# Side-chain swaps in a minibinder against a CoA transferase subunit

The starting design is a 78-residue minibinder that rests two helices and a loop against subunit B of succinyl-CoA:3-ketoacid coenzyme A transferase from a Bacillota bacterium. Every structure and binding effect described here is computed, not measured.

Target sequence: MDATILGALEVDQTGSIANWAIPFAEGKYLPGMGGAMDLVGGARKVIAILQHCDKQGGSKILRTCSLPLTGRGVVSTIITELAVFRVDSEGLVLEELTEDMTVEELRSVTDAEFRVPPGGPRRYDTGA

Starting design: SLNFVLSERQVDFLEEFLAFTLPDGLRYRMVVERDPDDPDRFVVRLRIRDADGDEDSLEVRRFRRLVRFFVRILRENN

Predicted starting complex, target first:
């Protein structure tokens, strides 16, 4: 799997991100920030990995980023310690949710709108 | 604890990730030793605990999951 991993201050439901880049491997940066880095013959996957909430308890998964963007609409997957979201043309889809939290509890700590897939999100084991 | 066998560069990325993402209430200890069977690899043991010293609290288990995601992605993008 070819992927670019970004740490983020904010990410929103359009897949836009305000961040500083983590140099993961040469050629793995987000290409829209310093040039085109699309891999020949393959789909590029941009993954944002971040804590779900900031130090004040506010959601970092937003309806709209409030900080200047470093990438517009480039994130395909958002991973937090609570959940995994896929970004599609209509917004966020909740693919995975920590087993000790309900969808309604997730909504209470998430500013962004998100859809729940048929049958609900997969539950991931927190190691209990 | 979490245990990984990683290249030197992957260890550096893991350290950067931890510095960026560790929640304020958590602490970690990382022990890194060269793999005796592969001189280009390192055996990494990572222990995470909360403010009470608990390694199995919900917050710790959730953060360990995030670390596992990160390491999986590091390995898949060698």
């Amino acid at each position: 799997m070819d992927a670019t991993i970004l740490g983020a201050l904010e990410v929103d439901q359009t897949g836009s991100i305000a961040n500083w880049a983590i140099p993961f491997a040469e050629g793995k940066y987000l290409p829209g920030m310093g040039g085109a880095m699309d891999l020949v013959g393959g789909a590029r996957k941009v993954i944002a990995i971040l804590q779900h909430c900031d130090k004040q308890g506010g959601s970092k998964i937003l309806r709209t980023c409030s900080l200047p963007l470093t990438g517009r609409g480039v994130v395909s997957t958002i991973i937090t310690e609570l959940a995994v979201f896929r970004v599609d043309s209509e917004g966020l889809v909740l693919e995975e949710l920590t087993e000790d939290m309900t969808v309604e509890e997730l909504r209470s700590v998430t500013d962004a709108e998100f859809r729940v897939p048929p049958g609900g999100p997969r539950r991931y084991d927190t190691g209990a | 604890s979490l245990n990984f066998v990683l290249s030197e560069r992957q260890v550096d990325f893991l350290e950067e990730f931890l510095a960026f993402t560790l929640p304020d209430g958590l602490r970690y200890r990382m022990v890194v030793e060269r793999d005796p069977d592969d001189p280009d690899r390192f055996v990494v043991r990572l222990r995470i605990r909360d403010a009470d010293g608990d390694e199995d609290s919900l917050e710790v288990r959730r953060f360990r999951r995030l670390v596992r995601f990160f390491v999986r992605i590091l390995r898949e993008n060698n």

The binder's second helix lays Leu66, Phe69, Phe70 and Ile73 across a largely hydrophobic patch of target strands, formed by Ile5, Ile47, Ile49, Ile79, Thr80 and Val84. From the first helix, Phe17 meets target Ile49 and Phe20 meets target Gly7. Around the rim, binder Asp24 lies against target Lys55, and binder Arg62 pairs with target Asp100.

Each design makes its swaps in the binder and is compared with the baseline, the best design so far.

## 1. Leucine 66 to isoleucine

Leu66, on the second helix, touches target Ile49, Ile79 and Thr80. Judge the isoleucine variant: does predicted binding drop?

Result: Yes, it drops. The binder has no reliable placement, so there are no new contacts to inspect. Isoleucine matches leucine in size but branches nearer the backbone, which may suit both the helix and this site less well.

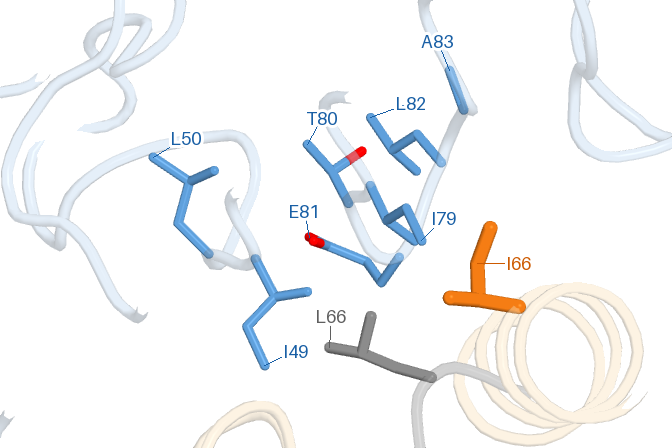
Leucine 66 to isoleucine, with the old side chain gray, the new one orange, and target residues including Ile49, Ile79 and Thr80 blue. Throughout, dashed lines are the polar contacts of just the one model drawn; the description keeps to bonds found in a majority of the models.

## 2. Phenylalanine 17 to tyrosine, phenylalanine 69 to leucine

Phe17 rests on target Ile49, and Phe69 on target Ile79 and Val84. Is this pair of swaps a predicted upgrade?

Result: No, a downgrade. Again the binder cannot be placed with confidence. An added hydroxyl or a lost ring could each disturb hydrophobic packing, and this design cannot separate them.

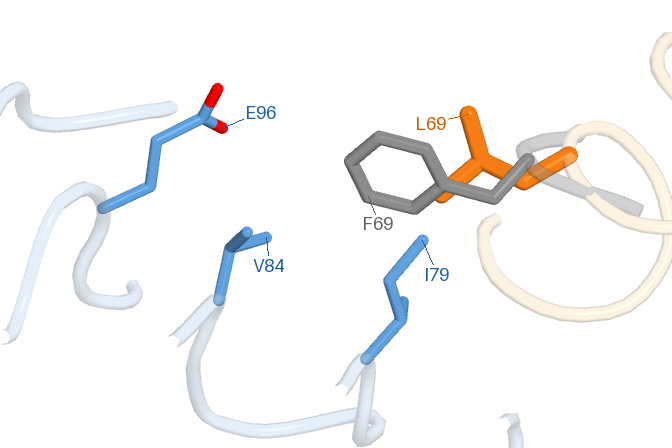
Phenylalanine 69 to leucine, beside target Ile79, Val84 and Glu96.

## 3. Arginine 9 to serine, arginine 65 to isoleucine

Arg9, on the first helix, has no lasting target contact, while Arg65, on the second, touches target Tyr124. Give a verdict: is predicted binding tighter, looser or the same?

Result: About the same, so the starting design remains the baseline. Ser9 makes no lasting contact either, and Ile65 touches target Tyr124 and Thr126. At this stage, neither arginine appears essential.

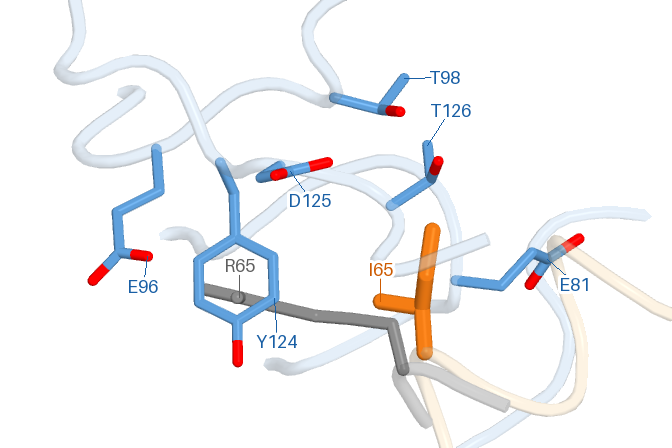
Arginine 65 to isoleucine, with target residues including Tyr124 and Thr126.

## 4. Phenylalanine 69 to tyrosine

The ring of Phe69 covers target Ile79 and Val84. Can you tell whether modelled binding gets worse or better when it gains a hydroxyl?

Result: Better, most likely, and Tyr69 joins the baseline. It keeps both contacts, reaches target Tyr124 and hydrogen bonds to target Glu96. Nearby, binder Arg65 leaves target Tyr124 for a salt bridge with target Glu99. Tyrosine probably suits this border, offering a ring to the hydrophobic patch and a donor to the neighboring acid.

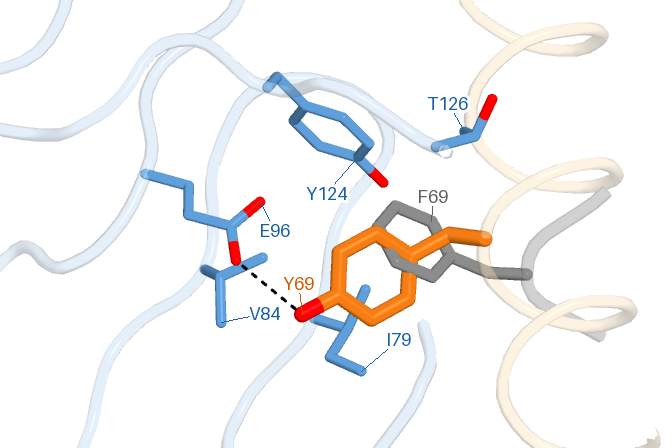
Phenylalanine 69 to tyrosine, among target Ile79, Val84, Glu96, Tyr124 and Thr126.

## 5. Phenylalanine 17 to tyrosine

Phe17 leans on target Ile49 from the first helix. Is predicted binding worse or better with this swap alone?

Result: Worse. Tyr17 still touches target Ile49, and binder Phe20 gains target Leu30 and Met33, but binder Arg65 loses its salt bridge. This hydroxyl finds no hydrogen bond to the target, so it may shed water without compensation.

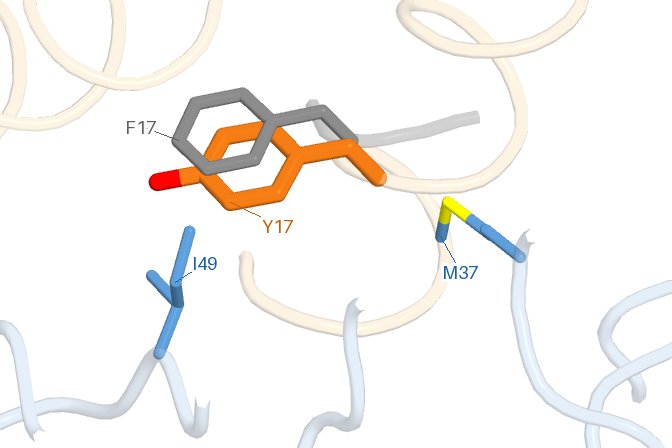
Phenylalanine 17 to tyrosine, near target Met37 and Ile49.

## 6. Aspartate 24 to glutamine, leucine 58 to lysine

Asp24, in a binder loop, forms a salt bridge with target Lys55. Leu58, on the second helix, grazes target Asp100. What happens to predicted affinity with both swaps?

Result: It falls. Gln24 stays against target Lys55 without the salt bridge, and Lys58 only brushes target Asp100. Losing a charge pair is a plausible cause, though neither swap is tested alone.

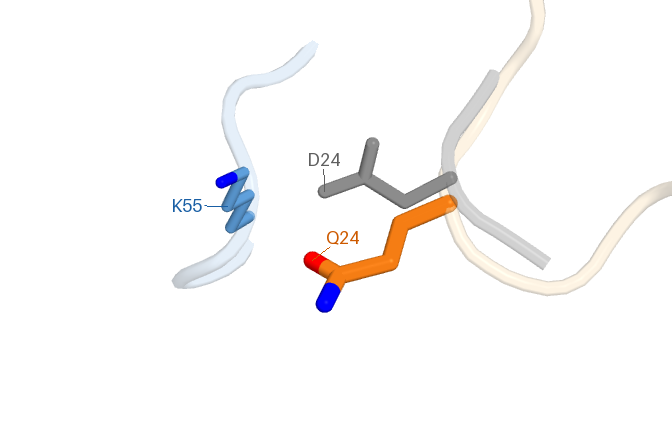
Aspartate 24 to glutamine, beside target Lys55.

## 7. Arginine 65 to phenylalanine

In the baseline, Arg65 pairs with target Glu99. Judge the phenylalanine variant: does computed binding drop?

Result: Yes, it drops. Phe65 gives up the salt bridge and lies against target Glu81, Val84 and Tyr124. A bulky nonpolar ring may be a poor match for this acidic rim, despite the new packing.

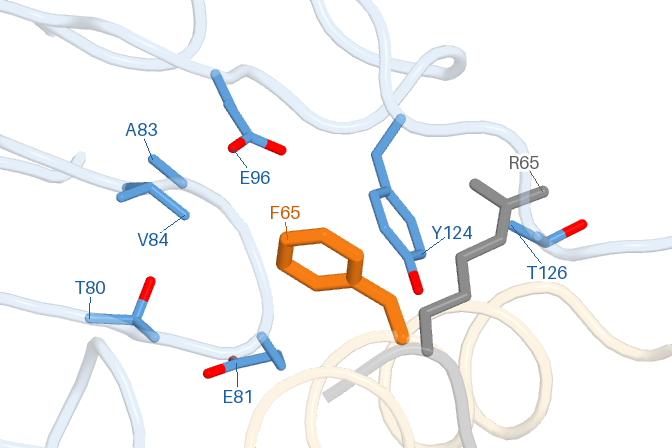
Arginine 65 to phenylalanine, with target residues including Glu81, Val84 and Tyr124.

## 8. Phenylalanine 70 to glutamine

Phe70, on the second helix, contacts target Ile5 and Met37. Is glutamine a predicted upgrade?

Result: No, a large downgrade. Gln70 touches target Ile5 and Ile49, and the binder shifts, with its Phe20 leaving target Gly7. A polar amide is probably a poor substitute for a ring among these isoleucines.

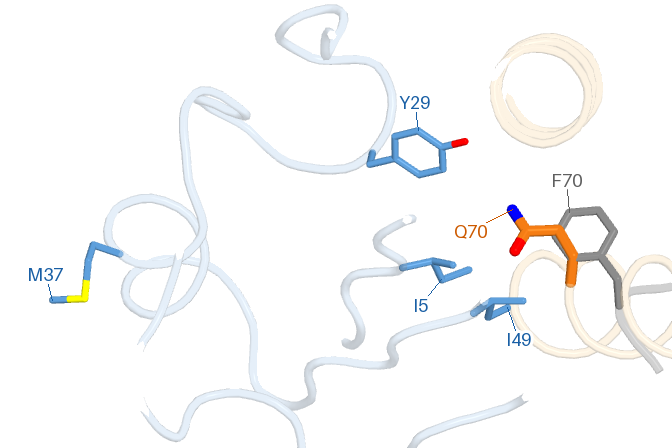
Phenylalanine 70 to glutamine, among target Ile5, Tyr29, Met37 and Ile49.

## 9. Leucine 66 to histidine

Leu66 now sits against target Ile49, Thr80 and Glu81. Give a verdict on histidine: is modelled binding tighter, looser or the same?

Result: Much looser. No dependable bound arrangement emerges, so contacts cannot explain the loss. A flat, polar ring presumably fits badly where leucine's branched hydrocarbon tip sits.

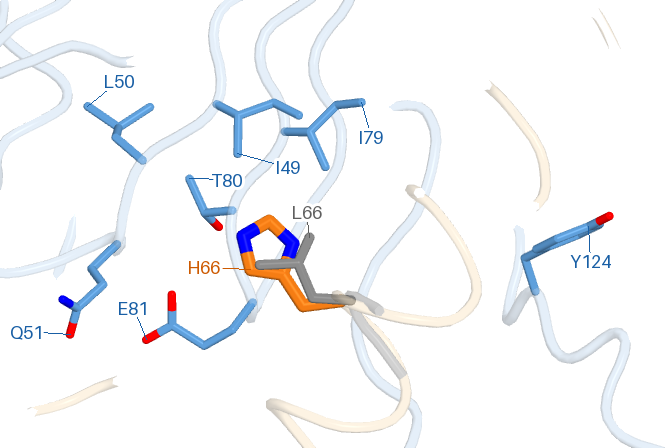
Leucine 66 to histidine, with target residues including Ile49, Thr80 and Glu81.

## 10. Leucine 58 to glutamate, glutamate 76 to asparagine

On the second helix, Leu58 scarcely reaches target Asp100, and Glu76 has no regular target partner. Can you tell whether predicted binding gets worse or better?

Result: Worse, most likely. Glu58 puts a negative charge near target Asp100, while Asn76 remains unengaged. Binder Arg65 loses its salt bridge, and binder Asn77 leaves target Met1. Repulsion is a reasonable suspect, but the swap at 76 may contribute.

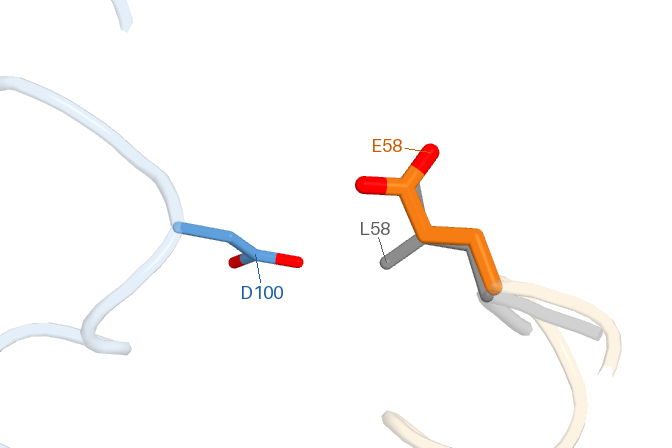
Leucine 58 to glutamate, near target Asp100.

## 11. Phenylalanine 13 to leucine

Phe13, on the first helix, lies against target Met37 and Leu39. Is expected binding worse or better with leucine?

Result: Worse. Leu13 keeps only target Met37. On the other helix, Tyr69 loses target Val84 and its hydrogen bond to target Glu96, suggesting that the larger ring at 13 helps seat the whole binder.

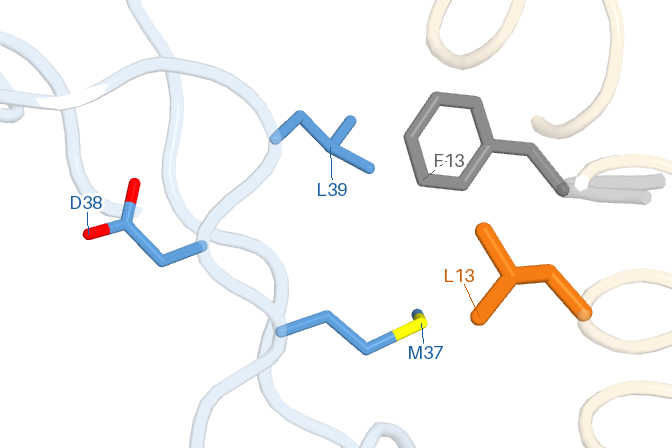
Phenylalanine 13 to leucine, beside target Met37, Asp38 and Leu39.

## 12. Phenylalanine 70 to tryptophan, leucine 74 to phenylalanine

Phe70 touches target Ile5 and Met37, and Leu74, a helical turn away, skims target Leu39. What happens to computed affinity when both grow?

Result: It falls. The binder moves, leaving Trp70 against target Ile49 and Phe74 just within reach of target Ile5. Binder Asp24 and Arg65 lose their salt bridges. The combined bulk may be more than this patch accommodates.

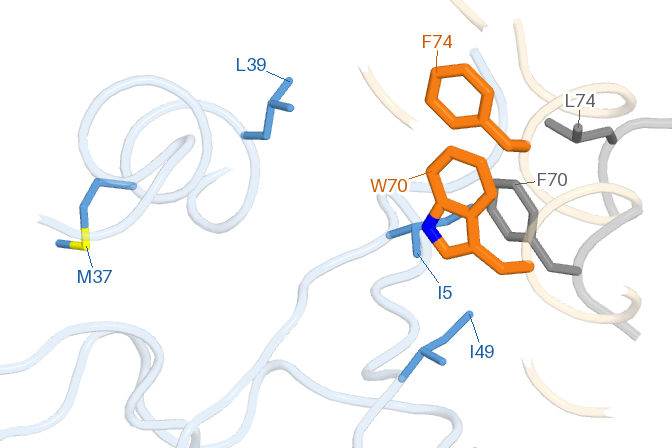
Phenylalanine 70 to tryptophan and leucine 74 to phenylalanine, with target Ile5, Met37, Leu39 and Ile49.

## 13. Phenylalanine 63 to leucine, arginine 65 to tyrosine

On the second helix, Phe63 lightly contacts target Gln51, and Arg65 pairs with target Glu99. Judge this variant: does predicted binding drop?

Result: Yes, it drops sharply. Leu63 has no lasting contact. Tyr65 hydrogen bonds to target Glu96 and touches target Tyr124, exactly the interactions that binder Tyr69 loses. The two binder tyrosines may compete for one site, although the swap at 63 could also matter.

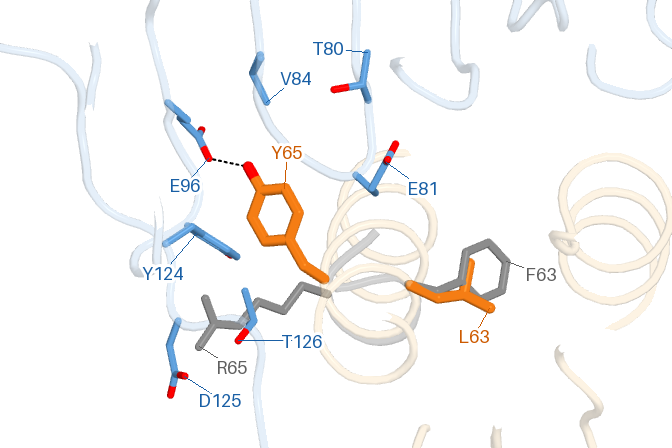
Arginine 65 to tyrosine and phenylalanine 63 to leucine, with target residues including Glu96 and Tyr124.

## 14. Leucine 66 to valine

Leu66 fits against target Ile49, Thr80 and Glu81. Is the smaller valine a predicted upgrade?

Result: No, a severe downgrade, with no trustworthy placement of the binder. Valine branches near the backbone like isoleucine and has less reach. Together with designs 1 and 9, this suggests that the site needs leucine's shape as well as its hydrophobicity.

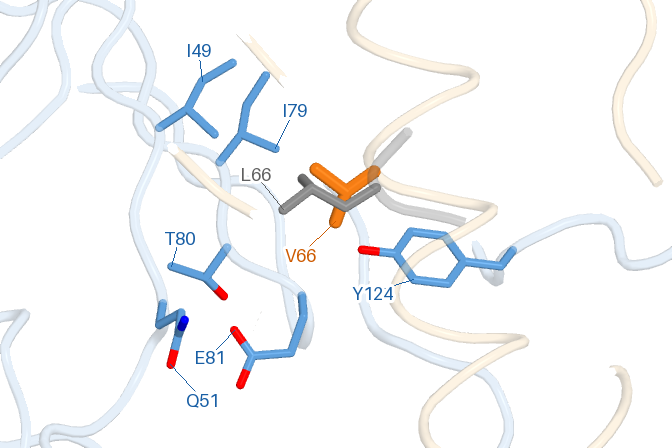
Leucine 66 to valine, with target residues including Ile49, Ile79 and Thr80.

## 15. Glutamate 16 to glutamine

Glu16, on the first helix, rests on target Met37. Give a verdict on glutamine: is predicted binding tighter, looser or the same?

Result: Tighter, and Gln16 joins Tyr69 in the baseline. It lies against target Tyr29 and hydrogen bonds to it. A neutral amide is probably easier than a carboxylate to tuck against this fairly hydrophobic stretch.

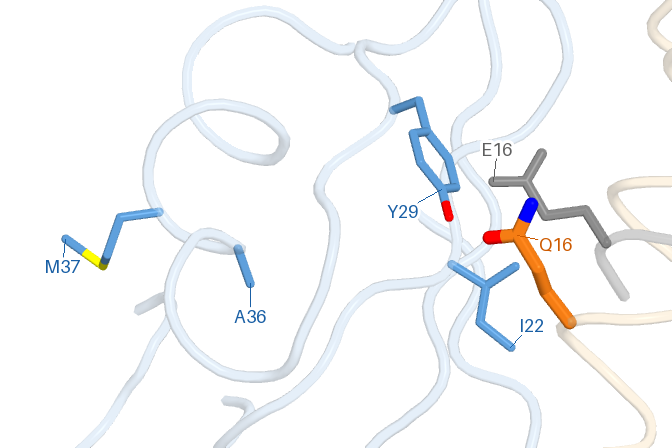
Glutamate 16 to glutamine, among target Ile22, Tyr29, Ala36 and Met37.

## 16. Glutamine 16 to serine, arginine 65 to valine

Gln16 hydrogen bonds to target Tyr29. Arg65 now hydrogen bonds to target Thr98 and forms a salt bridge with target Asp100. Can you tell whether modelled binding gets worse or better with both shortened?

Result: Much worse, most likely. The binder shifts, Ser16 only grazes target Met37, and Val65 meets target Tyr124 and Thr126. Both side chains may be too short to reach the earlier polar partners, but their shares of the loss are unknown.

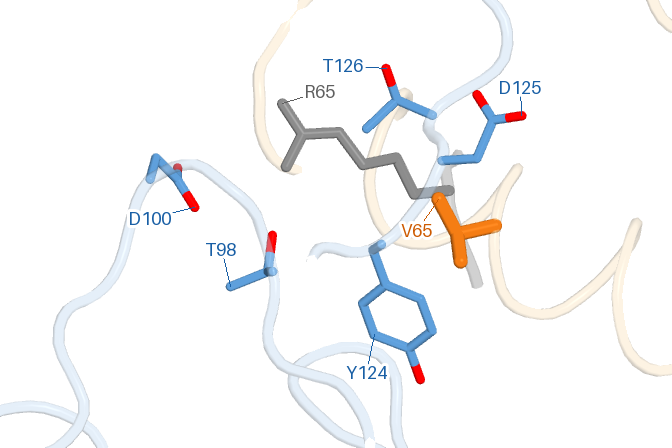
Arginine 65 to valine, with target residues including Thr98, Asp100, Tyr124 and Thr126.

## 17. Arginine 65 to glutamine, leucine 74 to methionine

Arg65 engages target Thr98 and Asp100, while Leu74 brushes target Ile5 and Phe24. Is predicted binding worse or better with these swaps?

Result: Better, and both are carried forward. Gln65 rests on target Thr126, Met74 keeps the same light contacts as leucine, and binder Gln16 gains target Phe24. These contacts do not clearly explain the gain, and neither swap can take sole credit. A salt bridge from position 65 appears dispensable.

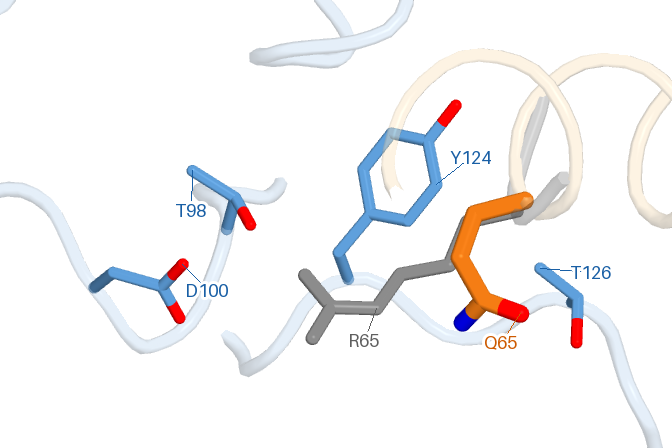
Arginine 65 to glutamine, near target Thr98, Asp100, Tyr124 and Thr126.

## What this target wants from a binder

Design 17 is the best overall and is predicted to bind far better than the start, with a confidently modelled interface. It carries glutamate 16 to glutamine, arginine 65 to glutamine, phenylalanine 69 to tyrosine and leucine 74 to methionine.

Final design: SLNFVLSERQVDFLEQFLAFTLPDGLRYRMVVERDPDDPDRFVVRLRIRDADGDEDSLEVRRFRQLVRYFVRIMRENN

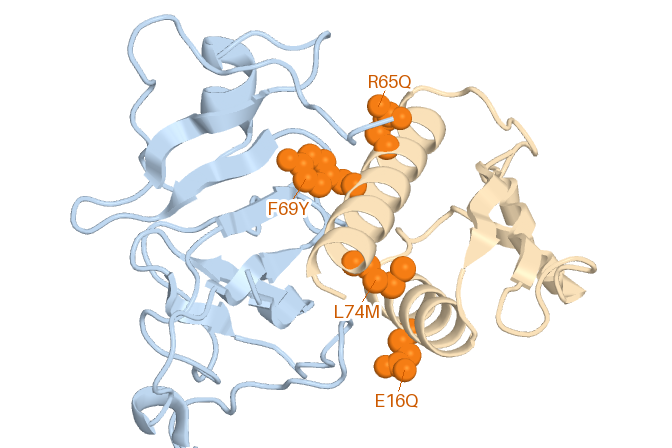
The final complex, with the target pale blue, the binder pale orange and side chains that differ from the start as orange spheres.

The predictions favor a closely fitted hydrophobic face on the binder's second helix, with Leu66, Phe70 and the untested Ile73 covering target Ile5, Ile47, Ile49 and Ile79. Leucine beats every alternative tried at 66. At the edge of that patch, position 69 is best served by tyrosine, which combines packing with a hydrogen bond to target Glu96.

On the first helix, they favor phenylalanine at 13 and 17 and neutral glutamine at 16. In the final model these residues and binder Phe20 gather around target Phe24. Binder Gln16 now lies against target Ile22 and Phe24, so its benefit may not depend on the earlier bond to target Tyr29. At the rim, the predictions favor keeping binder Asp24 opposite target Lys55, and combining binder Gln65 with Met74.

They argue against backbone-adjacent branching or histidine at binder position 66, a polar amide at 70, a hydroxyl on the ring at 17, and aromatic rings at 65. Less certainly, since the evidence comes from paired swaps, they also discourage extra bulk at 70 and 74, short side chains at 16 and 65 together, and a negative charge facing target Asp100.